The binder covers a mostly helical patch on a DUF3055 domain-containing protein from Bacillus. Acidic side chains lie there beside a small hydrophobic area, with glutamine, asparagine and arginine offering further polar contacts. The binder is a nanobody (VHH) of 112 residues, numbered sequentially along the chain rather than by an antibody scheme. All structures here, and all gains, losses and neutral effects, are computational estimates rather than measurements.

Target sequence, possibly one domain of the protein: MFDYLYQTTEDTKVHHVGFVTNDFRYDLALIYTNQFFGKTMILCIQSGTSALFDHSDLDDIDMVQSVFKLRTPQEAAEIANFLRYQISNLPFENQY

Starting nanobody: EVQLVESGGGLVQAGGSLRLSCVASGITFPIKYWAWYRQPPGNERDWVATIAFEKPYYADSVKGRFTVSRDNAKNTLYLQMNSLEPEDTATYYCWDITNRIWGQGTLVTVSS

Computed backbone of the complex, before any changes:
């Protein structure tokens, strides 16, 4: 038997993006959830990992490199810069 | 309209030091993500160093010998290169990650 800590459902947008850097392909899904206020869930198909990000999390290039198992800090910086323009510092529309 | 101009390249003997500069113009705020790349003769551009905000990162081949730094008041990125070896011979380029703009390059030649 298990006890719920929470159980909820939301309608949200998922932004899919695929790109190539240094001859490697990455496919990301950005989930603009309201469940984790101020953070966007980002899933990477190639690394098989996901994490929650806000702008301050993206400033930590070492963490970005580690989470997505990226080959170099430069690759992580390029991906972090791209992601910074894809996520918001403000709550999303689905808070109702 | 962002432009990057590298300078400070030249001929230097192995074991020597050189400091490169990259000056940005056409910007309103400091560039947050800057990088140095180099292109050895007859080869592709290779990543050298990146500064992300205030934190530097280096390729393994230059770690401990090169230091990247920035001066936001002058909109300038620096690369201090110490203990230079002939394999460091290349054209060095400044890269603005955000605006995806290259400079024109500055040639560094390290003689034996």
């Amino acid at each position: 038997m298990f006890d719920y800590l929470y159980q909820t459902t939301e309608d949200t947008k998922v932004h899919h993006v695929g790109f190539v850097t240094n001859d490697f392909r990455y496919d990301l899904a950005l989930i603009y959830t309201n469940q984790f206020f101020g953070k966007t869930m980002i899933l990477c198909i190639q690394s098989g990992t996901s994490a929650l990000f806000d702008h301050s999390d993206l400033d930590d290039i070492d963490m970005v490199q580690s989470v997505f198992k990226l080959r170099t800090p430069q690759e992580a910086a390029e991906i972090a810069n791209f992601l910074r323009y894809q996520i918001s510092n403000l709550p999303f529309e689905n808070q109702y | 309209e962002v432009q990057l101009v590298e300078s400070g390249g030249g001929l230097v003997q192995a074991g020597g030091s050189l400091r490169l500069s990259c000056v940005a113009s056409g910007i309103t705020f400091p560039i947050k993500y800057w990088a140095w790349y180099r292109q050895p003769p007859g080869n592709e551009r290779d990543w050298v160093a990146t500064i992300a905000f205030e934190k530097p990162y280096y390729a393994d081949s230059v770690k401990g010998r090169f230091t990247v730094s920035r001066d936001n008041a002058k909109n300038t990125l620096y690369l201090q290169m110490n203990s230079l070896e002939p394999e460091d011979t290349a054209t060095y380029y400044c890269w603005d990650i955000t605006n995806r703009i290259w400079g024109q390059g500055t040639l560094v030649t390290v003689s034996s």

Each design makes one edit to the working design, meaning the best so far, and is compared with it. The starting nanobody fills that role to begin with.

The first design changes Lys55 to Tyr in CDR2, where the lysine forms a salt bridge with the target's Asp62. The edit is predicted to destabilize the complex severely, and no reliable binding pose emerges. Tyrosine can donate a hydrogen bond but has no positive charge, so the lost charge pairing is a likely cause. Lys55 stays.

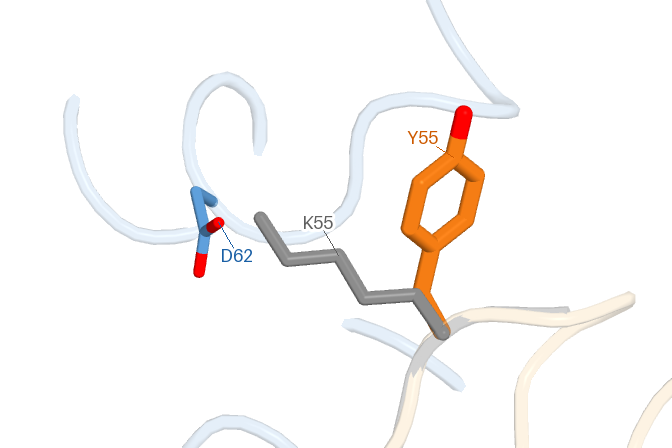
Lys55 to Tyr, overlaid on the earlier pose beside target Asp62, with the old side chain gray, the new one orange and target residues blue. In every panel, a dashed line is a polar contact in that particular model; the text follows the consensus of the predictions, so the two can differ.

Nearby in CDR2, Tyr57 rests against the target's Ile61, Asp62 and Pro73. Changing Tyr57 to Trp has a strongly negative predicted effect and is not kept. The placement of the nanobody becomes uncertain. Tryptophan is still aromatic, but its larger double ring may not fit where the tyrosine lies.

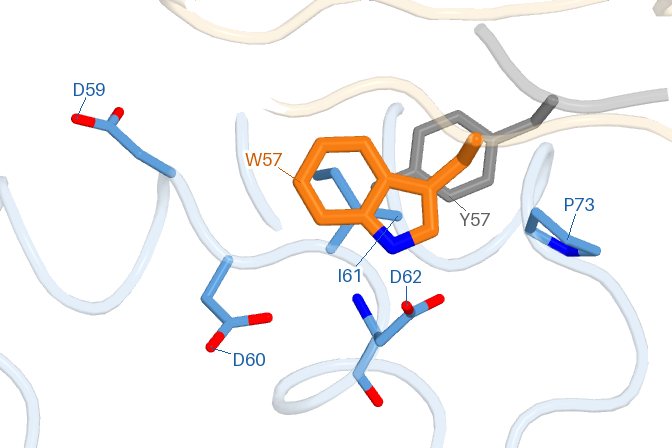
Tyr57 to Trp, with target Asp59, Asp60, Ile61, Asp62 and Pro73.

Next comes Phe53 to Ser, removing a CDR2 ring that leans on the target's Asp59. This is predicted to be harmless, with no real gain either, so the working design stands. Serine only grazes Asp59. A nonpolar ring is a poor partner for a carboxylate, and the original contact probably contributes little.

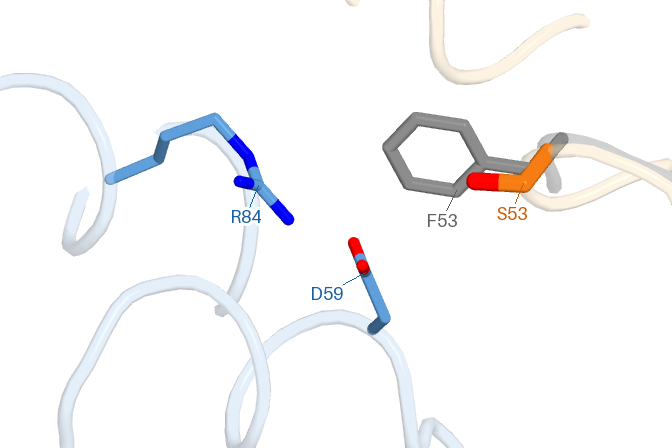
Phe53 to Ser, with target Asp59 and Arg84.

Tyr57 to Arg puts a long, positively charged side chain in place of the ring that covers target Ile61, Asp62 and Pro73. It is predicted to be very harmful, and the tyrosine remains. No dependable pose is found. Arginine could in principle pair with Asp62, but it probably cannot reproduce the ring's fit against isoleucine and proline.

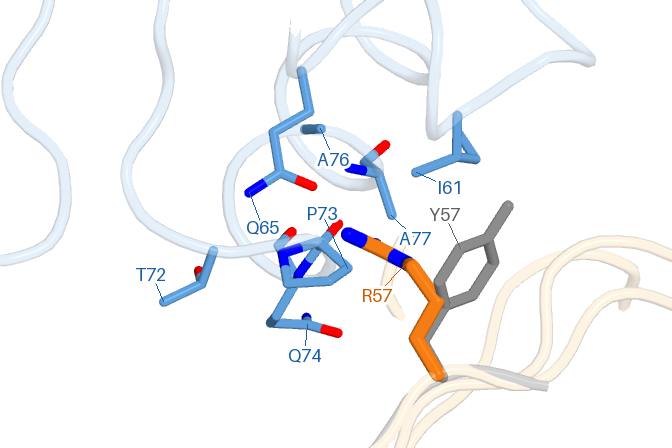
Tyr57 to Arg, overlaid on the earlier pose near target Ile61, Gln65, Pro73 and Gln74.

In CDR3, Thr98 hydrogen-bonds to the target's Asn81. With Thr98 to Leu, the predicted effect is large and negative, so the edit is dropped. The model cannot settle on a binding arrangement. Leucine is bulkier and has no hydroxyl, which may suit this polar spot badly.

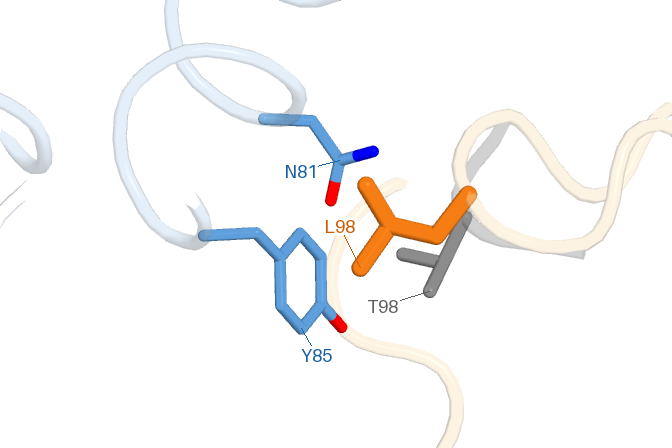
Thr98 to Leu, overlaid on the earlier pose beside target Asn81 and Tyr85.

Trp95 to Asn shrinks a CDR3 residue that hydrogen-bonds to the target's Glu78. The edit is predicted to destabilize the complex and is set aside. Asn95 makes no lasting target contact, and the nanobody's Arg100 also loses its salt bridge to Glu78, although its Thr98 gains packing against target Asn81. Asparagine is probably too short to reach the glutamate, and the tryptophan may also help hold the loop so that Arg100 can reach it.

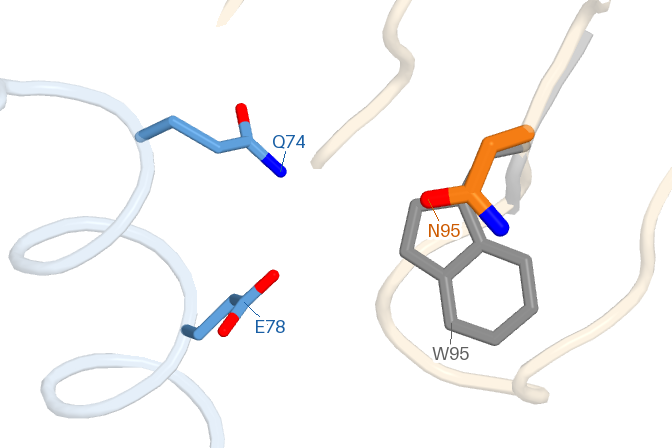
Trp95 to Asn, with target Gln74 and Glu78.

Thr50 in CDR2 hydrogen-bonds to the target's Gln74, as do the nanobody's framework residues Tyr37 and Trp47. Thr50 to His is predicted to be highly harmful and goes no further. It yields no convincing pose. Histidine can form hydrogen bonds too, but its ring probably needs more room than this crowded site allows.

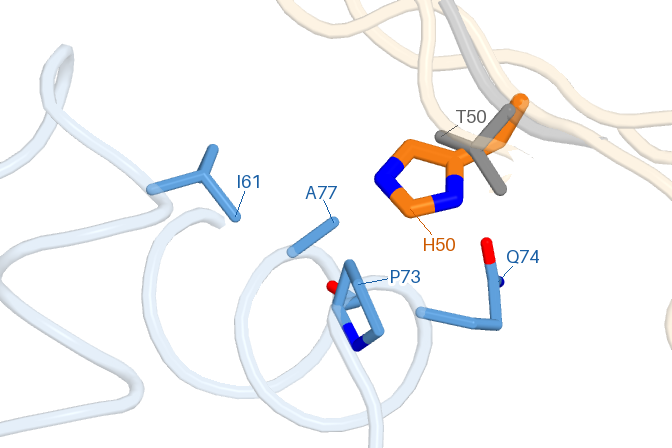
Thr50 to His, overlaid on the earlier pose among target Ile61, Pro73, Gln74 and Ala77.

Tyr57 to Asn places a short amide where the ring meets target Ile61, Asp62 and Pro73. A strongly negative effect is predicted, leaving the working design unchanged. The pose is again unresolved. Asparagine keeps some hydrogen-bonding ability but gives up the broad, flat surface that this patch appears to need.

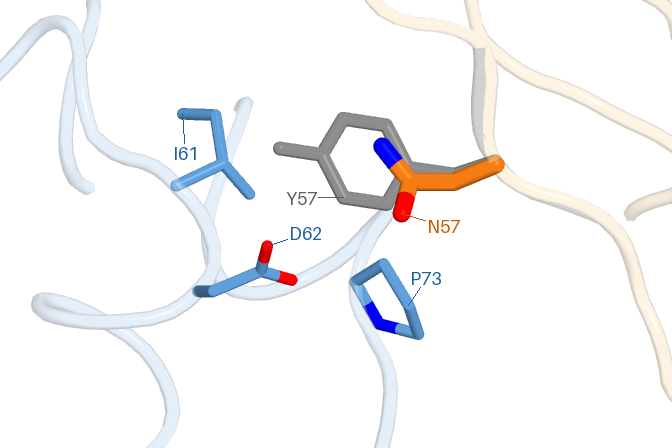
Tyr57 to Asn, overlaid on the earlier pose with target Ile61, Asp62 and Pro73.

Phe53 to Asp swaps the ring beside the target's Asp59 for a negative charge. The predicted effect is about neutral, and the edit is not adopted. Asp53 holds no consistent target contact, while the nanobody's Lys32 gains a salt bridge to target Asp59 and packs against target Arg84. Those contacts may offset a small loss, though the serine result already suggests that little depends on position 53.

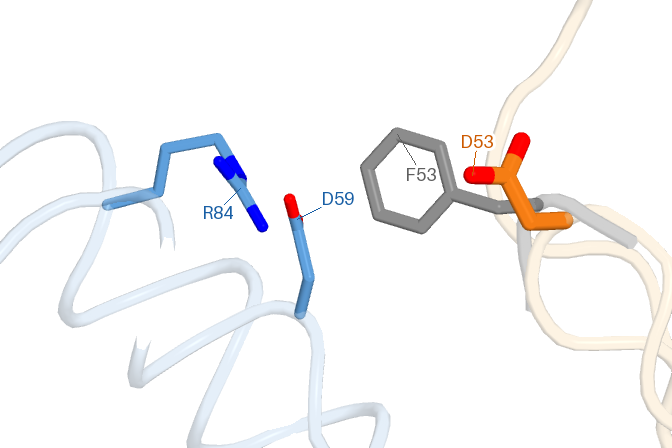
Phe53 to Asp, with target Asp59 and Arg84.

In CDR1, Tyr33 lies against the target's Asn81 and hydrogen-bonds to its Arg84. Tyr33 to Phe removes just the hydroxyl. This is predicted to stabilize the complex, and it becomes the working design. The ring now packs against target Ile61 and Ala77 instead, while the nanobody's Thr98 loses its hydrogen bond to Asn81. Without the hydroxyl, the ring seems free to settle onto nonpolar surface, and burying that surface may be worth more than the hydrogen bonds given up.

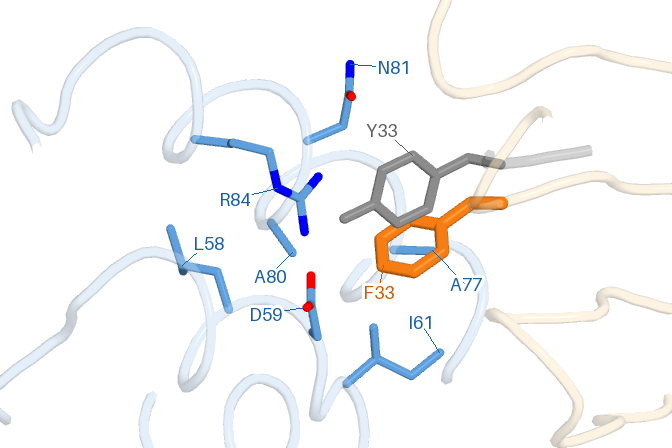
Tyr33 to Phe, with target Ile61, Ala77, Ala80, Asn81 and Arg84.

With Phe33 in place, Tyr57 hydrogen-bonds to target Asp62 as well as packing against Ile61, Asp62 and Pro73. Tyr57 to Arg, made in this setting, is predicted to destabilize the complex greatly and is discarded. As before, no trustworthy pose results. A positive charge apparently cannot replace the ring's fit in either background.

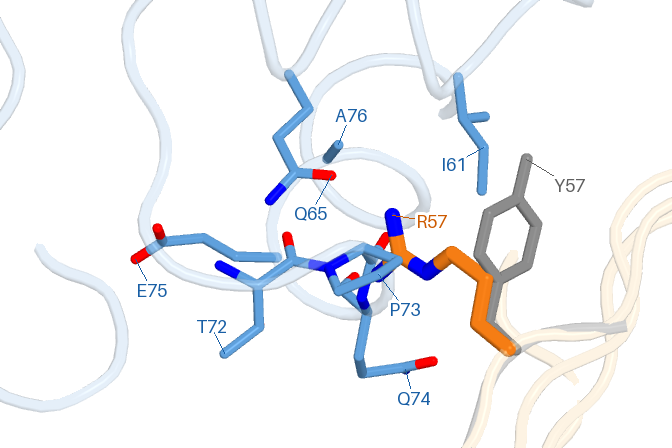
Tyr57 to Arg in the Phe33 background, overlaid on the earlier pose near target Ile61, Gln65, Pro73 and Gln74.

Thr50 to Ser takes a methyl group from the residue that hydrogen-bonds to target Gln74. The predicted effect is negative, so threonine stays. Serine keeps the hydrogen bond, but the nanobody's Phe33 leaves target Ile61 and Ala77 for Arg84. Other contacts form, between binder Trp47 and target Gln74 and between binder Ile97 and target Asn81, without making up the difference. The methyl may help seat Phe33 on the hydrophobic patch. Taken with histidine, this suggests a close size requirement at position 50.

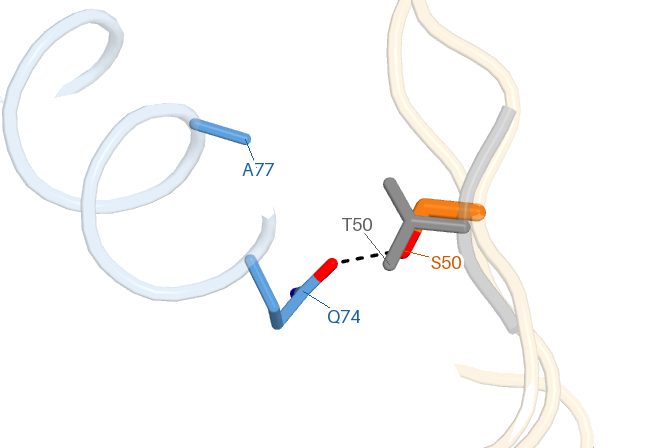
Thr50 to Ser, with target Gln74 and Ala77.

Ala35 in CDR1 only brushes the target's Gln74. Ala35 to Gln is predicted to be harmful and is not carried forward. The longer side chain makes only glancing contact with target Gln74 and Ala77, and the nanobody's Thr50 loses its hydrogen bond to Gln74. Binder residues Phe33, Ile97 and Thr98 all gain contacts with target Asn81, but the glutamine probably disturbs the Gln74 site by more than they repay.

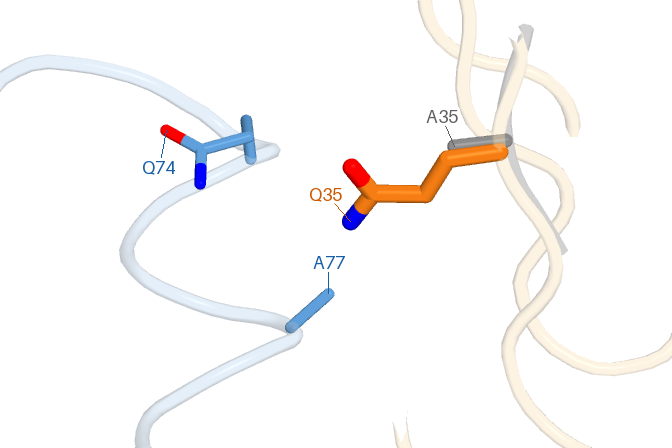
Ala35 to Gln, with target Gln74 and Ala77.

In the working design, Thr98 makes only faint contact with target Asn81 and Tyr85. Thr98 to Ile keeps the branched shape while replacing the hydroxyl with a nonpolar group. The predicted effect is sharply negative, with no well-defined pose, and Thr98 is retained. Such faint contacts do not explain so large a loss. Since leucine behaves similarly, a small polar residue may be needed here, perhaps for the shape of the loop.

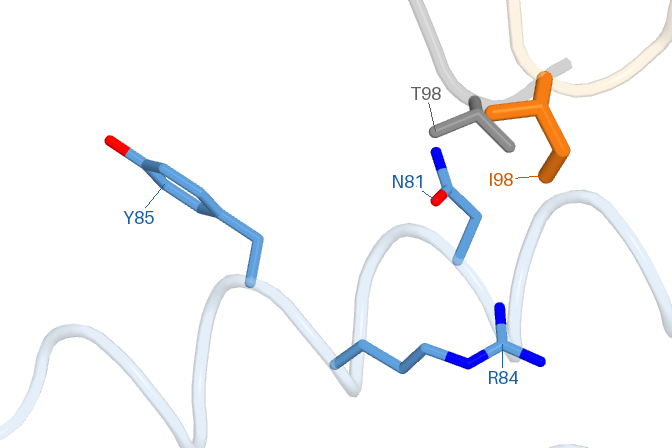
Thr98 to Ile, with target Asn81, Arg84 and Tyr85.

Lys32 in CDR1 sits close to the target's Arg84, one positive charge near another. Lys32 to Arg is predicted to be helpful, and it joins Phe33 in the working design. The like charges remain close, but Arg32 packs against Arg84 and hydrogen-bonds to target Asn81. Arginine's flat guanidinium group spreads its charge, can stack on another arginine and offers more hydrogen-bond donors than lysine, which may outweigh the repulsion.

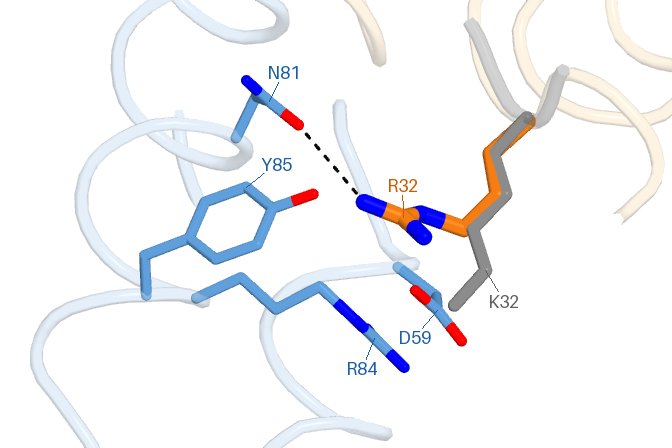
Lys32 to Arg, with target Asp59, Asn81, Arg84 and Tyr85.

Ala52 to Met lengthens a CDR2 side chain that packs against the target's Ile61. It is predicted to destabilize the complex badly, so alanine stays. The nanobody is left without a credible pose. If even a methyl group reaches Ile61, there is probably no room for methionine, however well its nonpolar character matches.

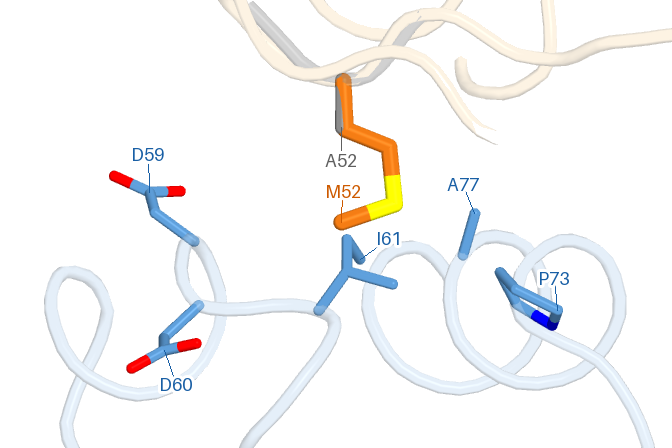
Ala52 to Met, overlaid on the earlier pose near target Asp59, Ile61, Pro73 and Ala77.

Ala35 to Thr adds a hydroxyl and a methyl to the residue that just grazes target Gln74. The edit is predicted to be harmless but no better, and it is not taken up. Thr35 packs against Gln74 and hydrogen-bonds to it, while the nanobody's Tyr37 loses its own bond to that residue. At target Asn81, a hydrogen bond from binder Thr98 replaces one from the Ile97 backbone, and binder Phe33 gains contact with target Ala80. Threonine seems small enough to fit where glutamine does not, but it mostly trades one interaction for another.

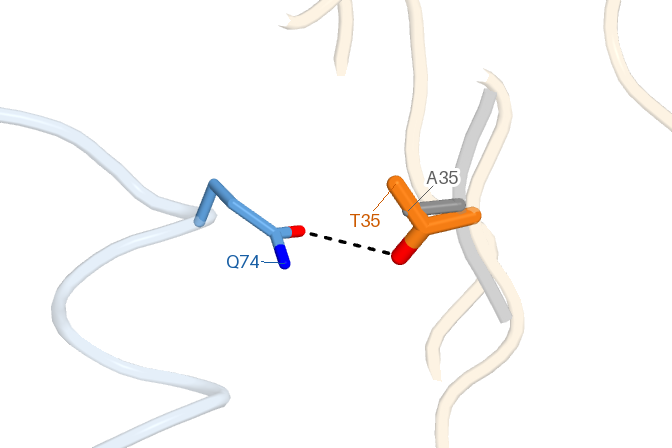
Ala35 to Thr, with target Gln74.

Ile97 in CDR3 packs against the target's Ala77, Glu78 and Asn81, and its backbone hydrogen-bonds to Asn81. For Ile97 to Thr the predicted effect is positive, and the edit enters the working design. Threonine keeps the packing on Ala77 and Glu78 and the backbone bond, and adds a hydrogen bond to target Gln74. The nanobody's Tyr37 gives up its bond to Gln74, but Phe33 reaches target Ala80 and the Thr98 backbone bonds to Asn81. A smaller branched residue with a hydroxyl probably suits this partly polar surface and lets its neighbors sit closer.

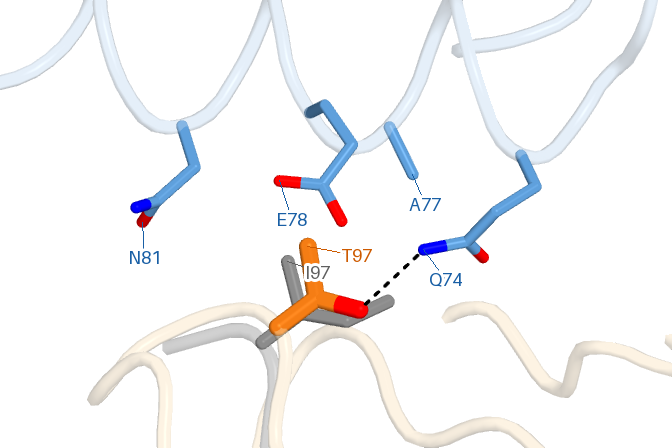
Ile97 to Thr, with target Gln74, Ala77, Glu78 and Asn81.

Tyr57 to Asp replaces the ring that packs against target Ile61, Asp62 and Pro73 and hydrogen-bonds to Asp62. This is predicted to be severely harmful and is rejected. No clear pose survives. Aspartate removes the ring's packing, probably the main problem given the other edits here, and may also be repelled by Asp62.

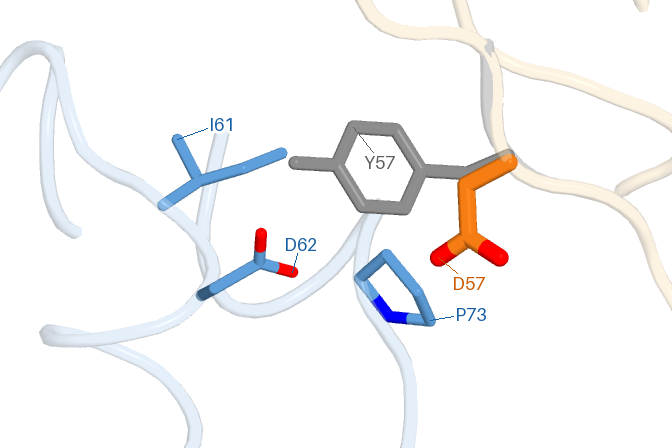
Tyr57 to Asp, overlaid on the earlier pose with target Ile61, Asp62 and Pro73.

The best design overall combines Tyr33 to Phe, Lys32 to Arg and Ile97 to Thr. It is predicted to form a much more stable complex than the starting nanobody, although confidence in its modelled interface is only moderate.

Final nanobody: EVQLVESGGGLVQAGGSLRLSCVASGITFPIRFWAWYRQPPGNERDWVATIAFEKPYYADSVKGRFTVSRDNAKNTLYLQMNSLEPEDTATYYCWDTTNRIWGQGTLVTVSS

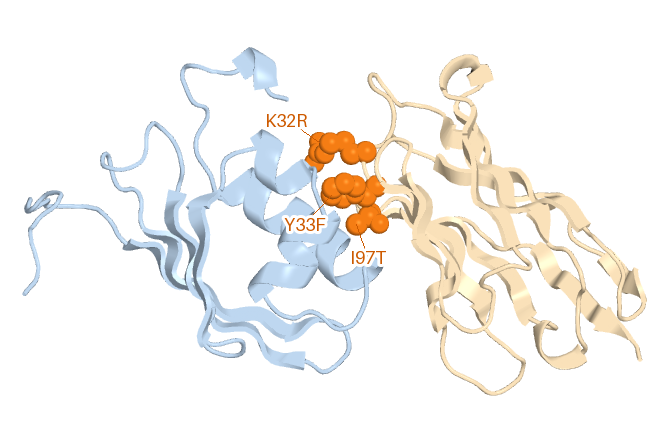
The whole final complex, with the target pale blue, the nanobody pale orange and the side chains that differ from the start as orange spheres.

On the target's hydrophobic patch of Ile61, Pro73, Ala77 and Ala80, the predictions favor a close fit from the binder: phenylalanine at 33, a small alanine at 52 and tyrosine at 57. That tyrosine also bonds to target Asp62, and none of the larger, smaller or charged replacements tried is tolerated. The target's acidic residues are best met by positive charges and hydrogen-bond donors, with binder Lys55 at Asp62 and binder Trp95 and Arg100 at Glu78.

Around target Gln74, the predictions favor threonines at binder positions 50 and 97 and a small residue at 35, with framework Tyr37 and Trp47 packing alongside. Near target Asn81 and Arg84, they favor arginine at 32 and threonine at 98. Position 53 appears to matter little. The things to avoid are extra bulk at 50 or 52, a long side chain at 35, larger nonpolar residues at 98, and any loss of the Thr50 methyl, the Lys55 charge or the rings of Tyr57 and Trp95.